# Designing a minibinder for a thioredoxin-dependent peroxiredoxin

The target is a thioredoxin-dependent peroxiredoxin from Candidatus Berkelbacteria.

Target sequence: MPIVVGETQHQDKIDLSSFLGDQNVVLYFYPKDNTPGCSLEAKGFNQLISDFEKLQTQVVGVSTDTKVSHTSFCGKYQLNFPLIADSDLRVSKLLGVVGKNGKTAMRATFVIDKKGVVRKIYENVKPAGHAKEVLNFLSSNLF

Starting binder: DFSVRERRGFFAAYLQSIYEIKKAGGKMSREEVERLARRKARENGLSEELFRLLLAEVREYLQ

This is the structural model for those sequences.
Amino acid sequence: MPIVVGETQHQDKIDLSSFLGDQNVVLYFYPKDNTPGCSLEAKGFNQLISDFEKLQTQVVGVSTDTKVSHTSFCGKYQLNFPLIADSDLRVSKLLGVVGKNGKTAMRATFVIDKKGVVRKIYENVKPAGHAKEVLNFLSSNLF
Amino acid sequence: DFSVRERRGFFAAYLQSIYEIKKAGGKMSREEVERLARRKARENGLSEELFRLLLAEVREYLQ
């Protein structure tokens, strides 16, 4: 049974349980497509995506934006990882990252290993340098 | 409502339960996942009552 399921910008569905046994997951939440901070954060992960792949790690972004917005955002920055459209706040609520306005996700990141263990949670994330910070954590903490 | 800690404990217990069933080659059913997740959540300090209520919330979203 899926617990985190969402449609990506490619109109397919992603279920985090499908990575269990095969990949770690970096599940990062951000407030809104196309804002300066969120764009910087997404570009940071995208620049390092090959390094995450070498560590058997899937990056997945989550915001309450629509699939259409995610498609545009992904195309603008040529992102090579999926974005979940959490427009009903289901995933954000489950992970306790609904923002103060009740409508968007907070900037937070979960590092989930292949066994489903949450190894690290970043809250109140500063976009600059964050993707490198997460990569360094994974490199230093073999699972 | 539920605290952040309770939500994240539930999430982790549920994922880890799916992993263990996959690893053991067992029958992947909602009932088996939920049974194992309840046990794991209890081990992490989530009460039976809170687990039941949070499970009901999640089931509503999965409809």

All structures and outcomes here come from computed predictions, and no affinity has been measured.

## The rim and the hydrophobic patch

What does I18Q do, given that the binder's I18 rests against target S17 and L20?

The edit is predicted to be helpful, and this candidate becomes the working design. Q18 hydrogen-bonds to the backbone of target M1, while binder L15 takes up contact with target L20. An amide may suit this rim position because it can reach a backbone partner, though other contacts shift too.

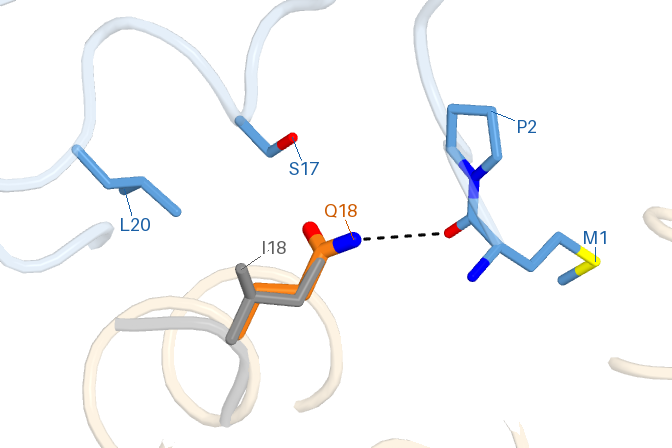
I18Q is shown near target M1, P2, S17 and L20, with the old side chain in gray, the new one in orange and the target's residues in blue. These views use one predicted model apiece and draw its polar contacts as dashes; some don't hold up in repeat predictions, and the text doesn't count them.

Binder F11 sits among target I3, V4, L16, L94, L95, I112 and V118. How does F11I fare?

Predicted affinity is lower, so the working design stays as it is. I11 keeps target I3, L94 and L95 but loses the rest. Isoleucine is hydrophobic, but probably too short to fill the pocket as the ring does.

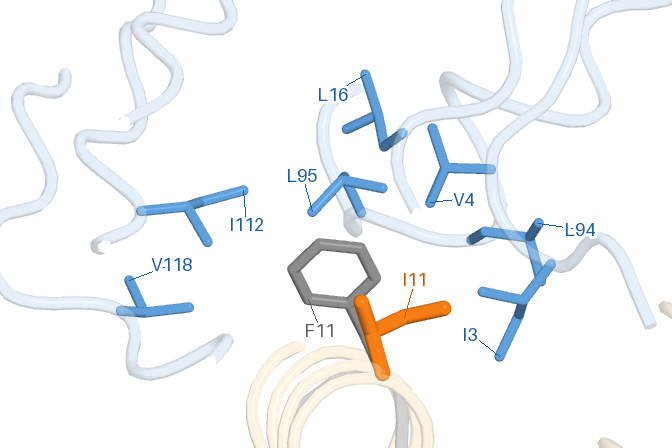
F11I is shown with target I3, V4, L16, L94, L95, I112 and V118.

What about Q18D with L62D, when Q18 bonds to the backbone of target M1 and L62 packs against the same residue?

The pair is computed to be unfavorable and is dropped. D18 touches target P2 and bonds to the backbone of I3, while D62 stays on M1 and forms a salt bridge with target R90. These gains may not repay the cost of partly burying charges, but neither edit can be blamed alone.

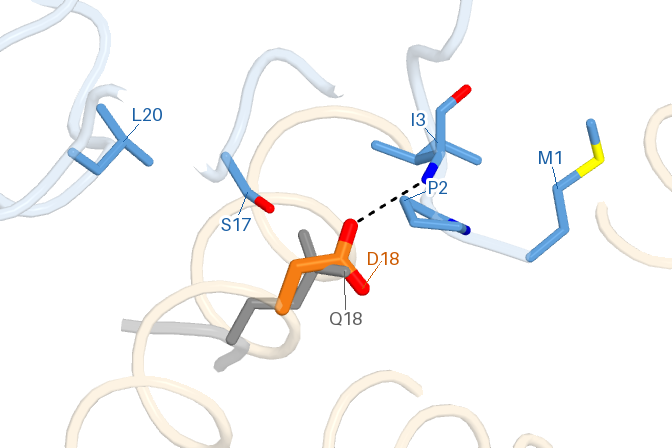
Q18D is shown with target M1, P2, I3, S17 and L20.

## The flanks of the patch

Binder R7 lies on target K93 and L94, and binder V58, in the third helix, on target M1 and I3. What follows from R7K plus V58Y?

Together they are expected to reduce affinity sharply and are discarded. No reliable bound structure emerges, so there are no new contacts to read. Tyrosine might crowd the target's N-terminus, or lysine might be a poor substitute for arginine's broad, flat end.

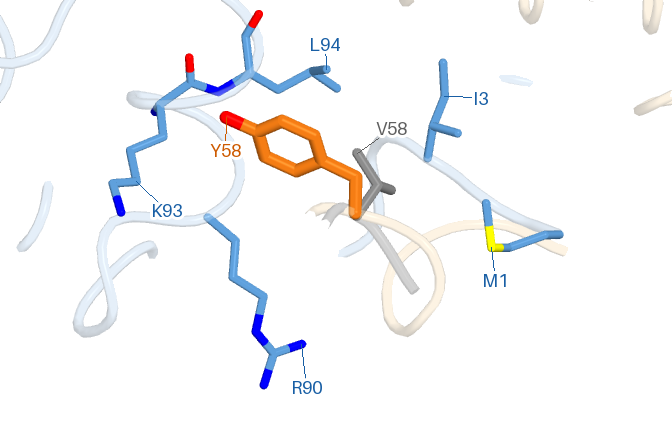
V58Y is shown on the earlier design's pose, with target M1, I3, R90, K93 and L94.

How does Y19R change things where the binder's tyrosine covers target L20, G21 and K115?

This edit is predicted to be very harmful, and Y19 stays. Arginine keeps those neighbors and even adds a hydrogen bond to the backbone of target K114. A likely problem is that it brings positive charge beside the target's lysines, where a neutral ring avoids repulsion.

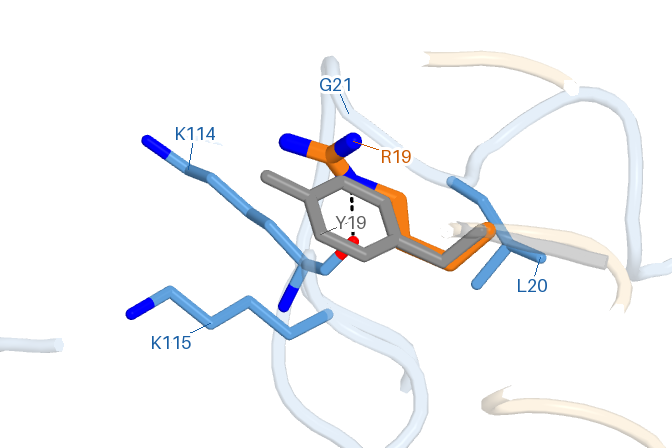
Y19R is shown with target L20, G21, K114 and K115.

Binder L15 touches target L16, L20 and G116. What happens with L15W?

It is computed to be unfavorable and is not kept. W15 contacts target I112, G116 and V118, but binder R8 loses its backbone bonds to target L95 and G96 and its packing on F110. The bulky ring seems to shift the helix, disturbing contacts two turns away.

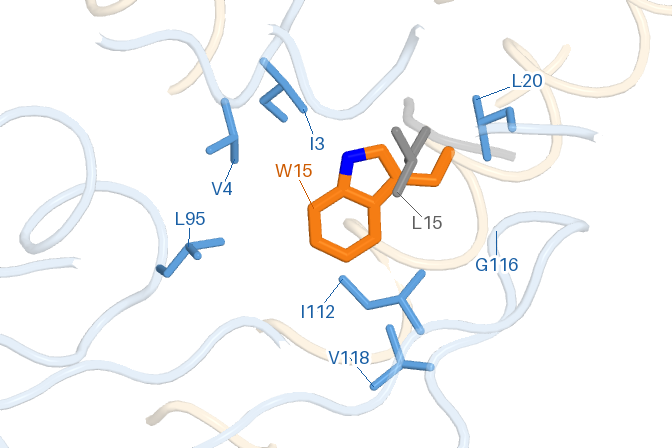
L15W is shown with target I3, V4, L20, L95, I112, G116 and V118.

## The supporting helices and the rim

What is the effect of E60N, at a third-helix position with no lasting target contact?

The edit is predicted to be harmless but brings no gain, so E60 remains. N60 also finds no steady partner, which probably explains why removing the charge matters so little.

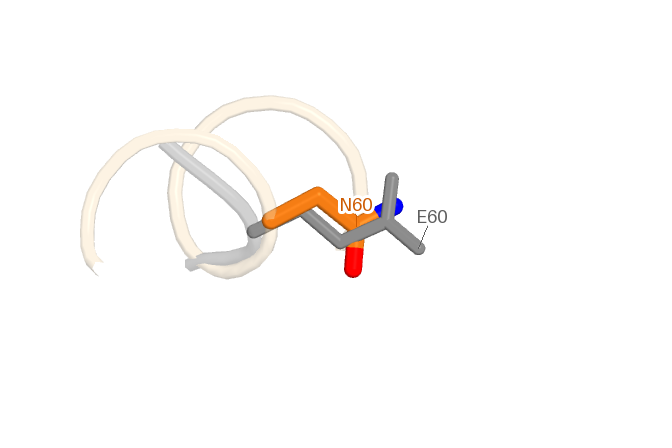
E60N is shown with no target residue close enough to be drawn.

Binder Y19 covers target L20, G21 and K115, while binder K22 packs on L20 and bonds to its backbone. Where do Y19P and K22R lead?

Predicted affinity is far lower, and both are set aside. The candidate has no dependable docked arrangement. Proline is the natural suspect, since it removes the ring and disrupts helical hydrogen bonding, but K22R is not tested separately.

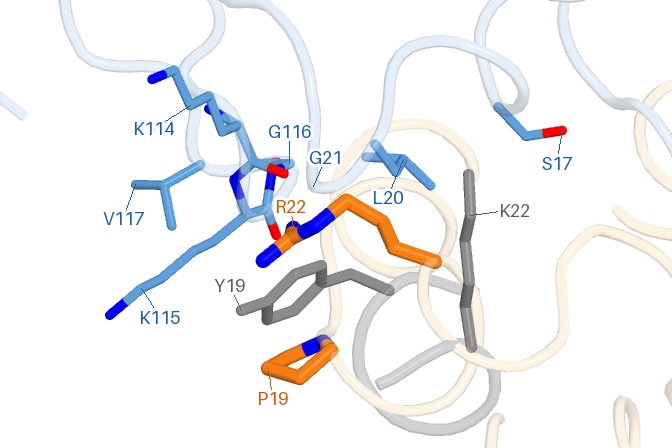
Y19P and K22R are shown on the earlier design's pose, with target S17, L20, G21, K114, K115 and G116.

How do Q18V and S47N fare, with Q18 bonded to the backbone of target M1 and S47 in a loop without steady target contact?

The combination is expected to reduce affinity and is not adopted. V18 packs on target S17 and L20, much as the original isoleucine does, and N47 stays off the interface. Losing the bond to M1 may be the cost, although the loop edit could contribute.

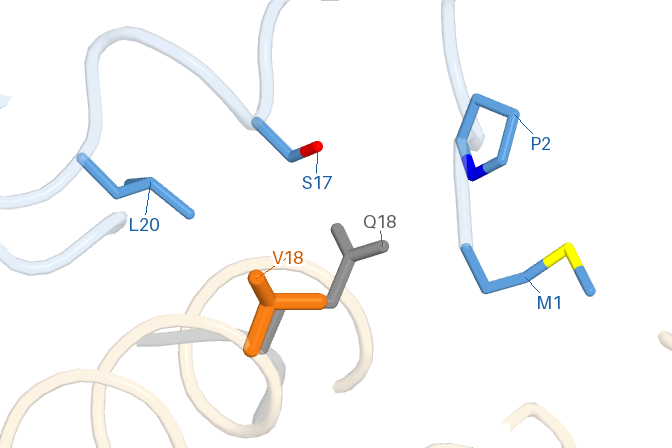
Q18V is shown with target M1, P2, S17 and L20.

Neither A37 in the binder's second helix nor E57 in its third has a steady target contact. What do A37V and E57Y do?

They are computed to be favorable, and both enter the working design. V37 still has no target partner, and Y57 only grazes target M1. Elsewhere, binder R7 gains hydrogen bonds to the backbone of target K93 and L94, and binder R8 gains packing on L95, while Q18 loses its bond to M1. The edits may subtly reseat the binder, but their own contacts do not explain the gain.

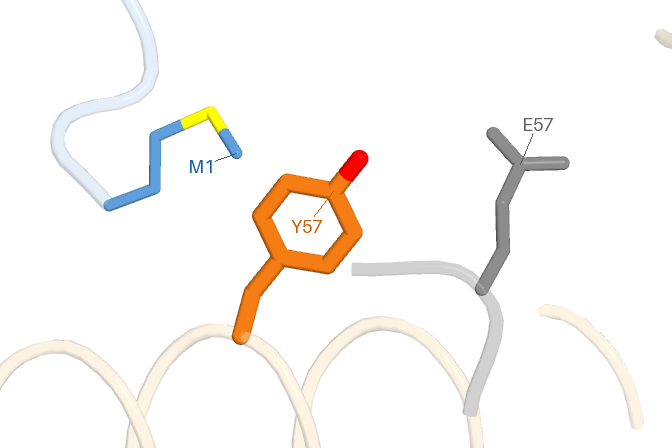
E57Y is shown beside target M1, with the old binder laid onto the new pose.

## The face of the first helix

Binder V4 touches target G96. Binder R8 bonds to the backbone of target L95, packs on L95, F110 and I121, and forms a salt bridge with E123. What comes of V4Y with R8Y?

The pair is predicted to be strongly harmful and is dropped. Y4 packs on target L95, G96 and E123 and hydrogen-bonds to E123, but Y8 retains only I121. The new ring at position 4 probably cannot replace arginine's mix of charge pairing, backbone bonding and packing.

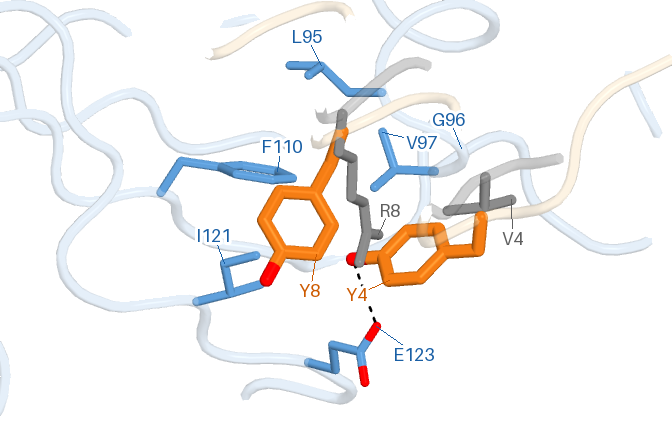
V4Y and R8Y are shown with target L95, G96, V97, F110, I121 and E123.

What about V4I and F11L, with binder V4 on target G96 and binder F11 in the hydrophobic pocket?

Predicted affinity falls steeply, and neither edit is kept. Binder I4 still touches G96, whereas L11 holds only target L95. The underfilled pocket is the likelier cause, in line with F11I, though the edits are not separated.

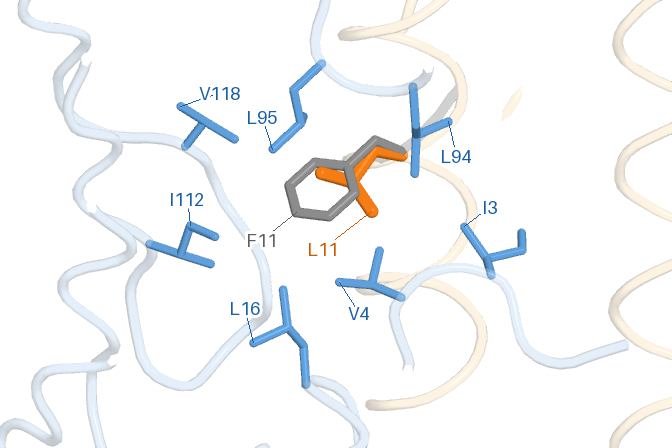
F11L is shown with target I3, V4, L16, L94, L95, I112 and V118.

Binder Q18 now only brushes target S17 and L20, and binder G26 lies in a loop with no steady target contact. How does Q18V fare alongside G26Y?

This candidate is expected to enhance affinity and becomes the working design. V18 packs on target L20, Y26 makes no lasting contact, and binder E60 gains a hydrogen bond to the backbone of target M1. Unlike in the earlier Q18V candidate, glutamine has no bond to M1 left to lose, which may make valine a better trade. The accompanying edit also differs, so valine cannot take sole credit.

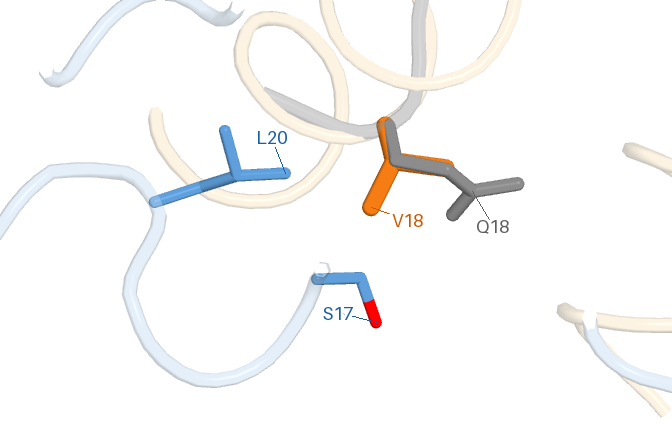
Q18V is shown with target S17 and L20.

What happens with R8Y and A12V, when R8 engages target L95, F110, I121 and E123, and A12 lightly touches target G116 and V118?

The edits are computed to be highly unfavorable and are discarded. No trustworthy complex is predicted. Losing arginine's interactions is a plausible cause, and valine may also crowd a close approach to the target.

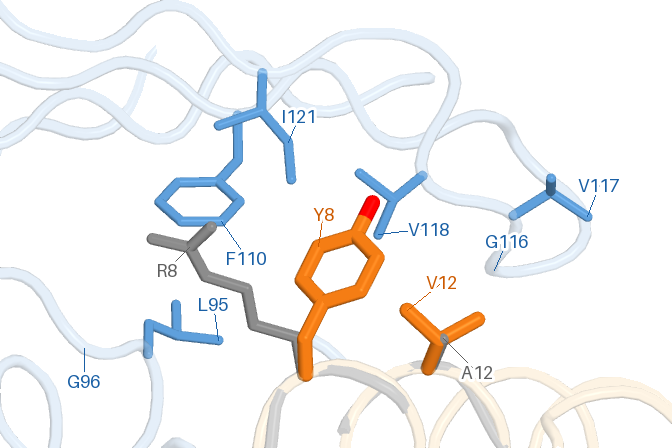
R8Y and A12V are shown on the earlier design's pose, with target L95, F110, G116, V118 and I121.

And R8L with L15A, which replaces that same arginine and the leucine lying on target S17, L20 and G116?

Predicted affinity is much lower, so both original residues stay. The binder's placement is too uncertain to give contacts. Leucine cannot form the salt bridge and alanine offers little packing surface, so the helix probably loses support on both sides of F11.

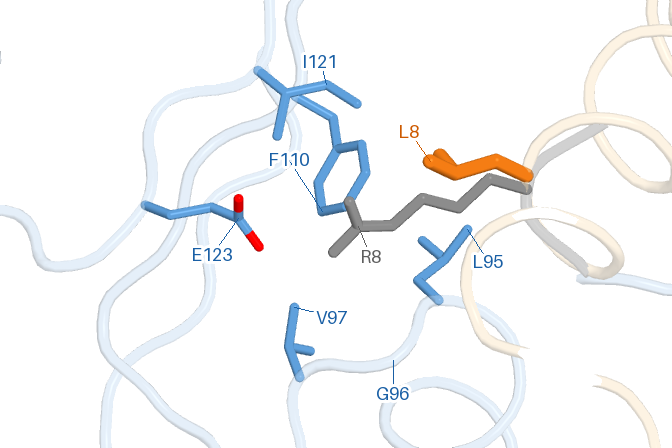
R8L is shown on the earlier design's pose, with target L95, G96, V97, F110, I121 and E123.

F11Y adds a hydroxyl to the binder ring that contacts target V4, L16, L94, L95, I112 and V118. What does that do?

The edit is predicted to be harmful, and F11 stays. Y11 touches target I3, V4, L94 and L95 but loses L16, I112 and V118. The nonpolar pocket probably accommodates the hydroxyl poorly, displacing the ring.

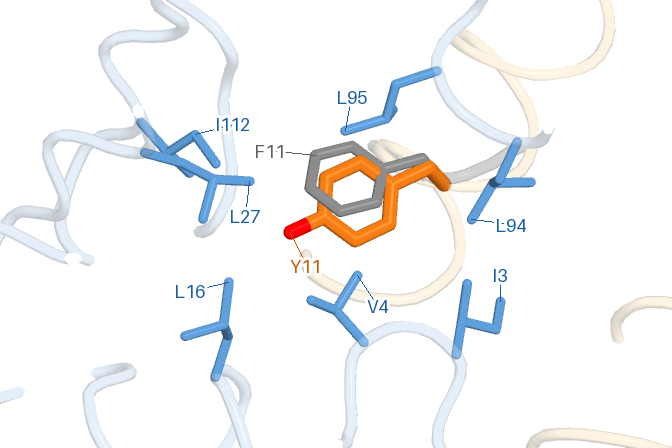
F11Y is shown with target I3, V4, L16, L27, L94, L95 and I112.

Binder R7 packs on target L94 and bonds to the backbone of K93 and L94. How does R7E fare?

It is expected to reduce affinity greatly and is not adopted. E7 makes only glancing contact with target K93, L94 and G96. An acid might seem a good match for K93, but arginine's partners here are probably backbone carbonyls, to which glutamate cannot donate hydrogen bonds.

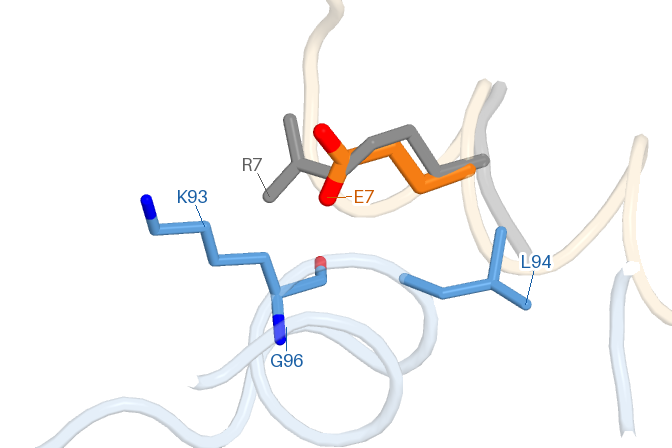
R7E is shown with target K93, L94 and G96.

## What this target wants from a binder

The best design overall carries V18, Y26, V37 and Y57, and its predicted affinity is far higher than that of the starting binder.

Final binder: DFSVRERRGFFAAYLQSVYEIKKAGYKMSREEVERLVRRKARENGLSEELFRLLLAYVREYLQ

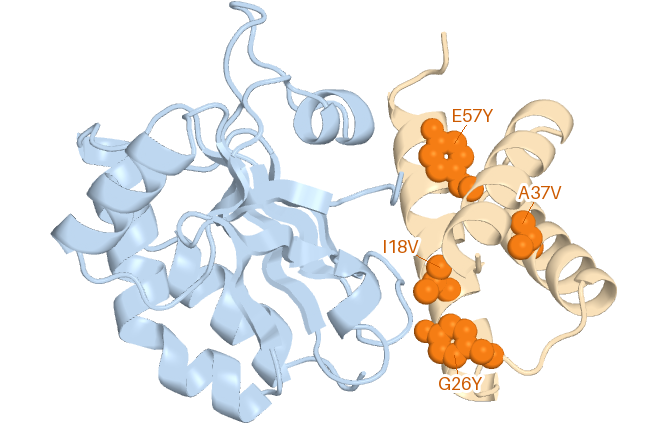
The final complex is shown with the target in pale blue, the binder in pale orange and the side chains that differ from the start as orange spheres.

The predictions favor an interface carried by the binder's first helix. Position 11 prefers phenylalanine, filling the pocket of target V4, L16, L94, L95, I112 and V118. Arginine suits position 7, where it bonds to the backbone of target K93 and L94. It also suits position 8, where it bonds to the backbone of target L95 and pairs with E123, although its replacements are tested only alongside other edits.

Further along, the predictions favor a medium hydrophobic side chain such as leucine at 15, and tyrosine at 19 against target L20, G21 and K115. Binder F10 and Y14 cover target I3, while Q16 and K22 add backbone hydrogen bonds. Position 18 depends on context, and the contributions of Y26, V37 and Y57 remain unresolved.

The predictions argue against smaller or more polar residues at 11, an acid at 7, losing arginine at 8, tryptophan at 15, and arginine or probably proline at 19. Even a new hydrogen bond or salt bridge does not ensure higher predicted affinity.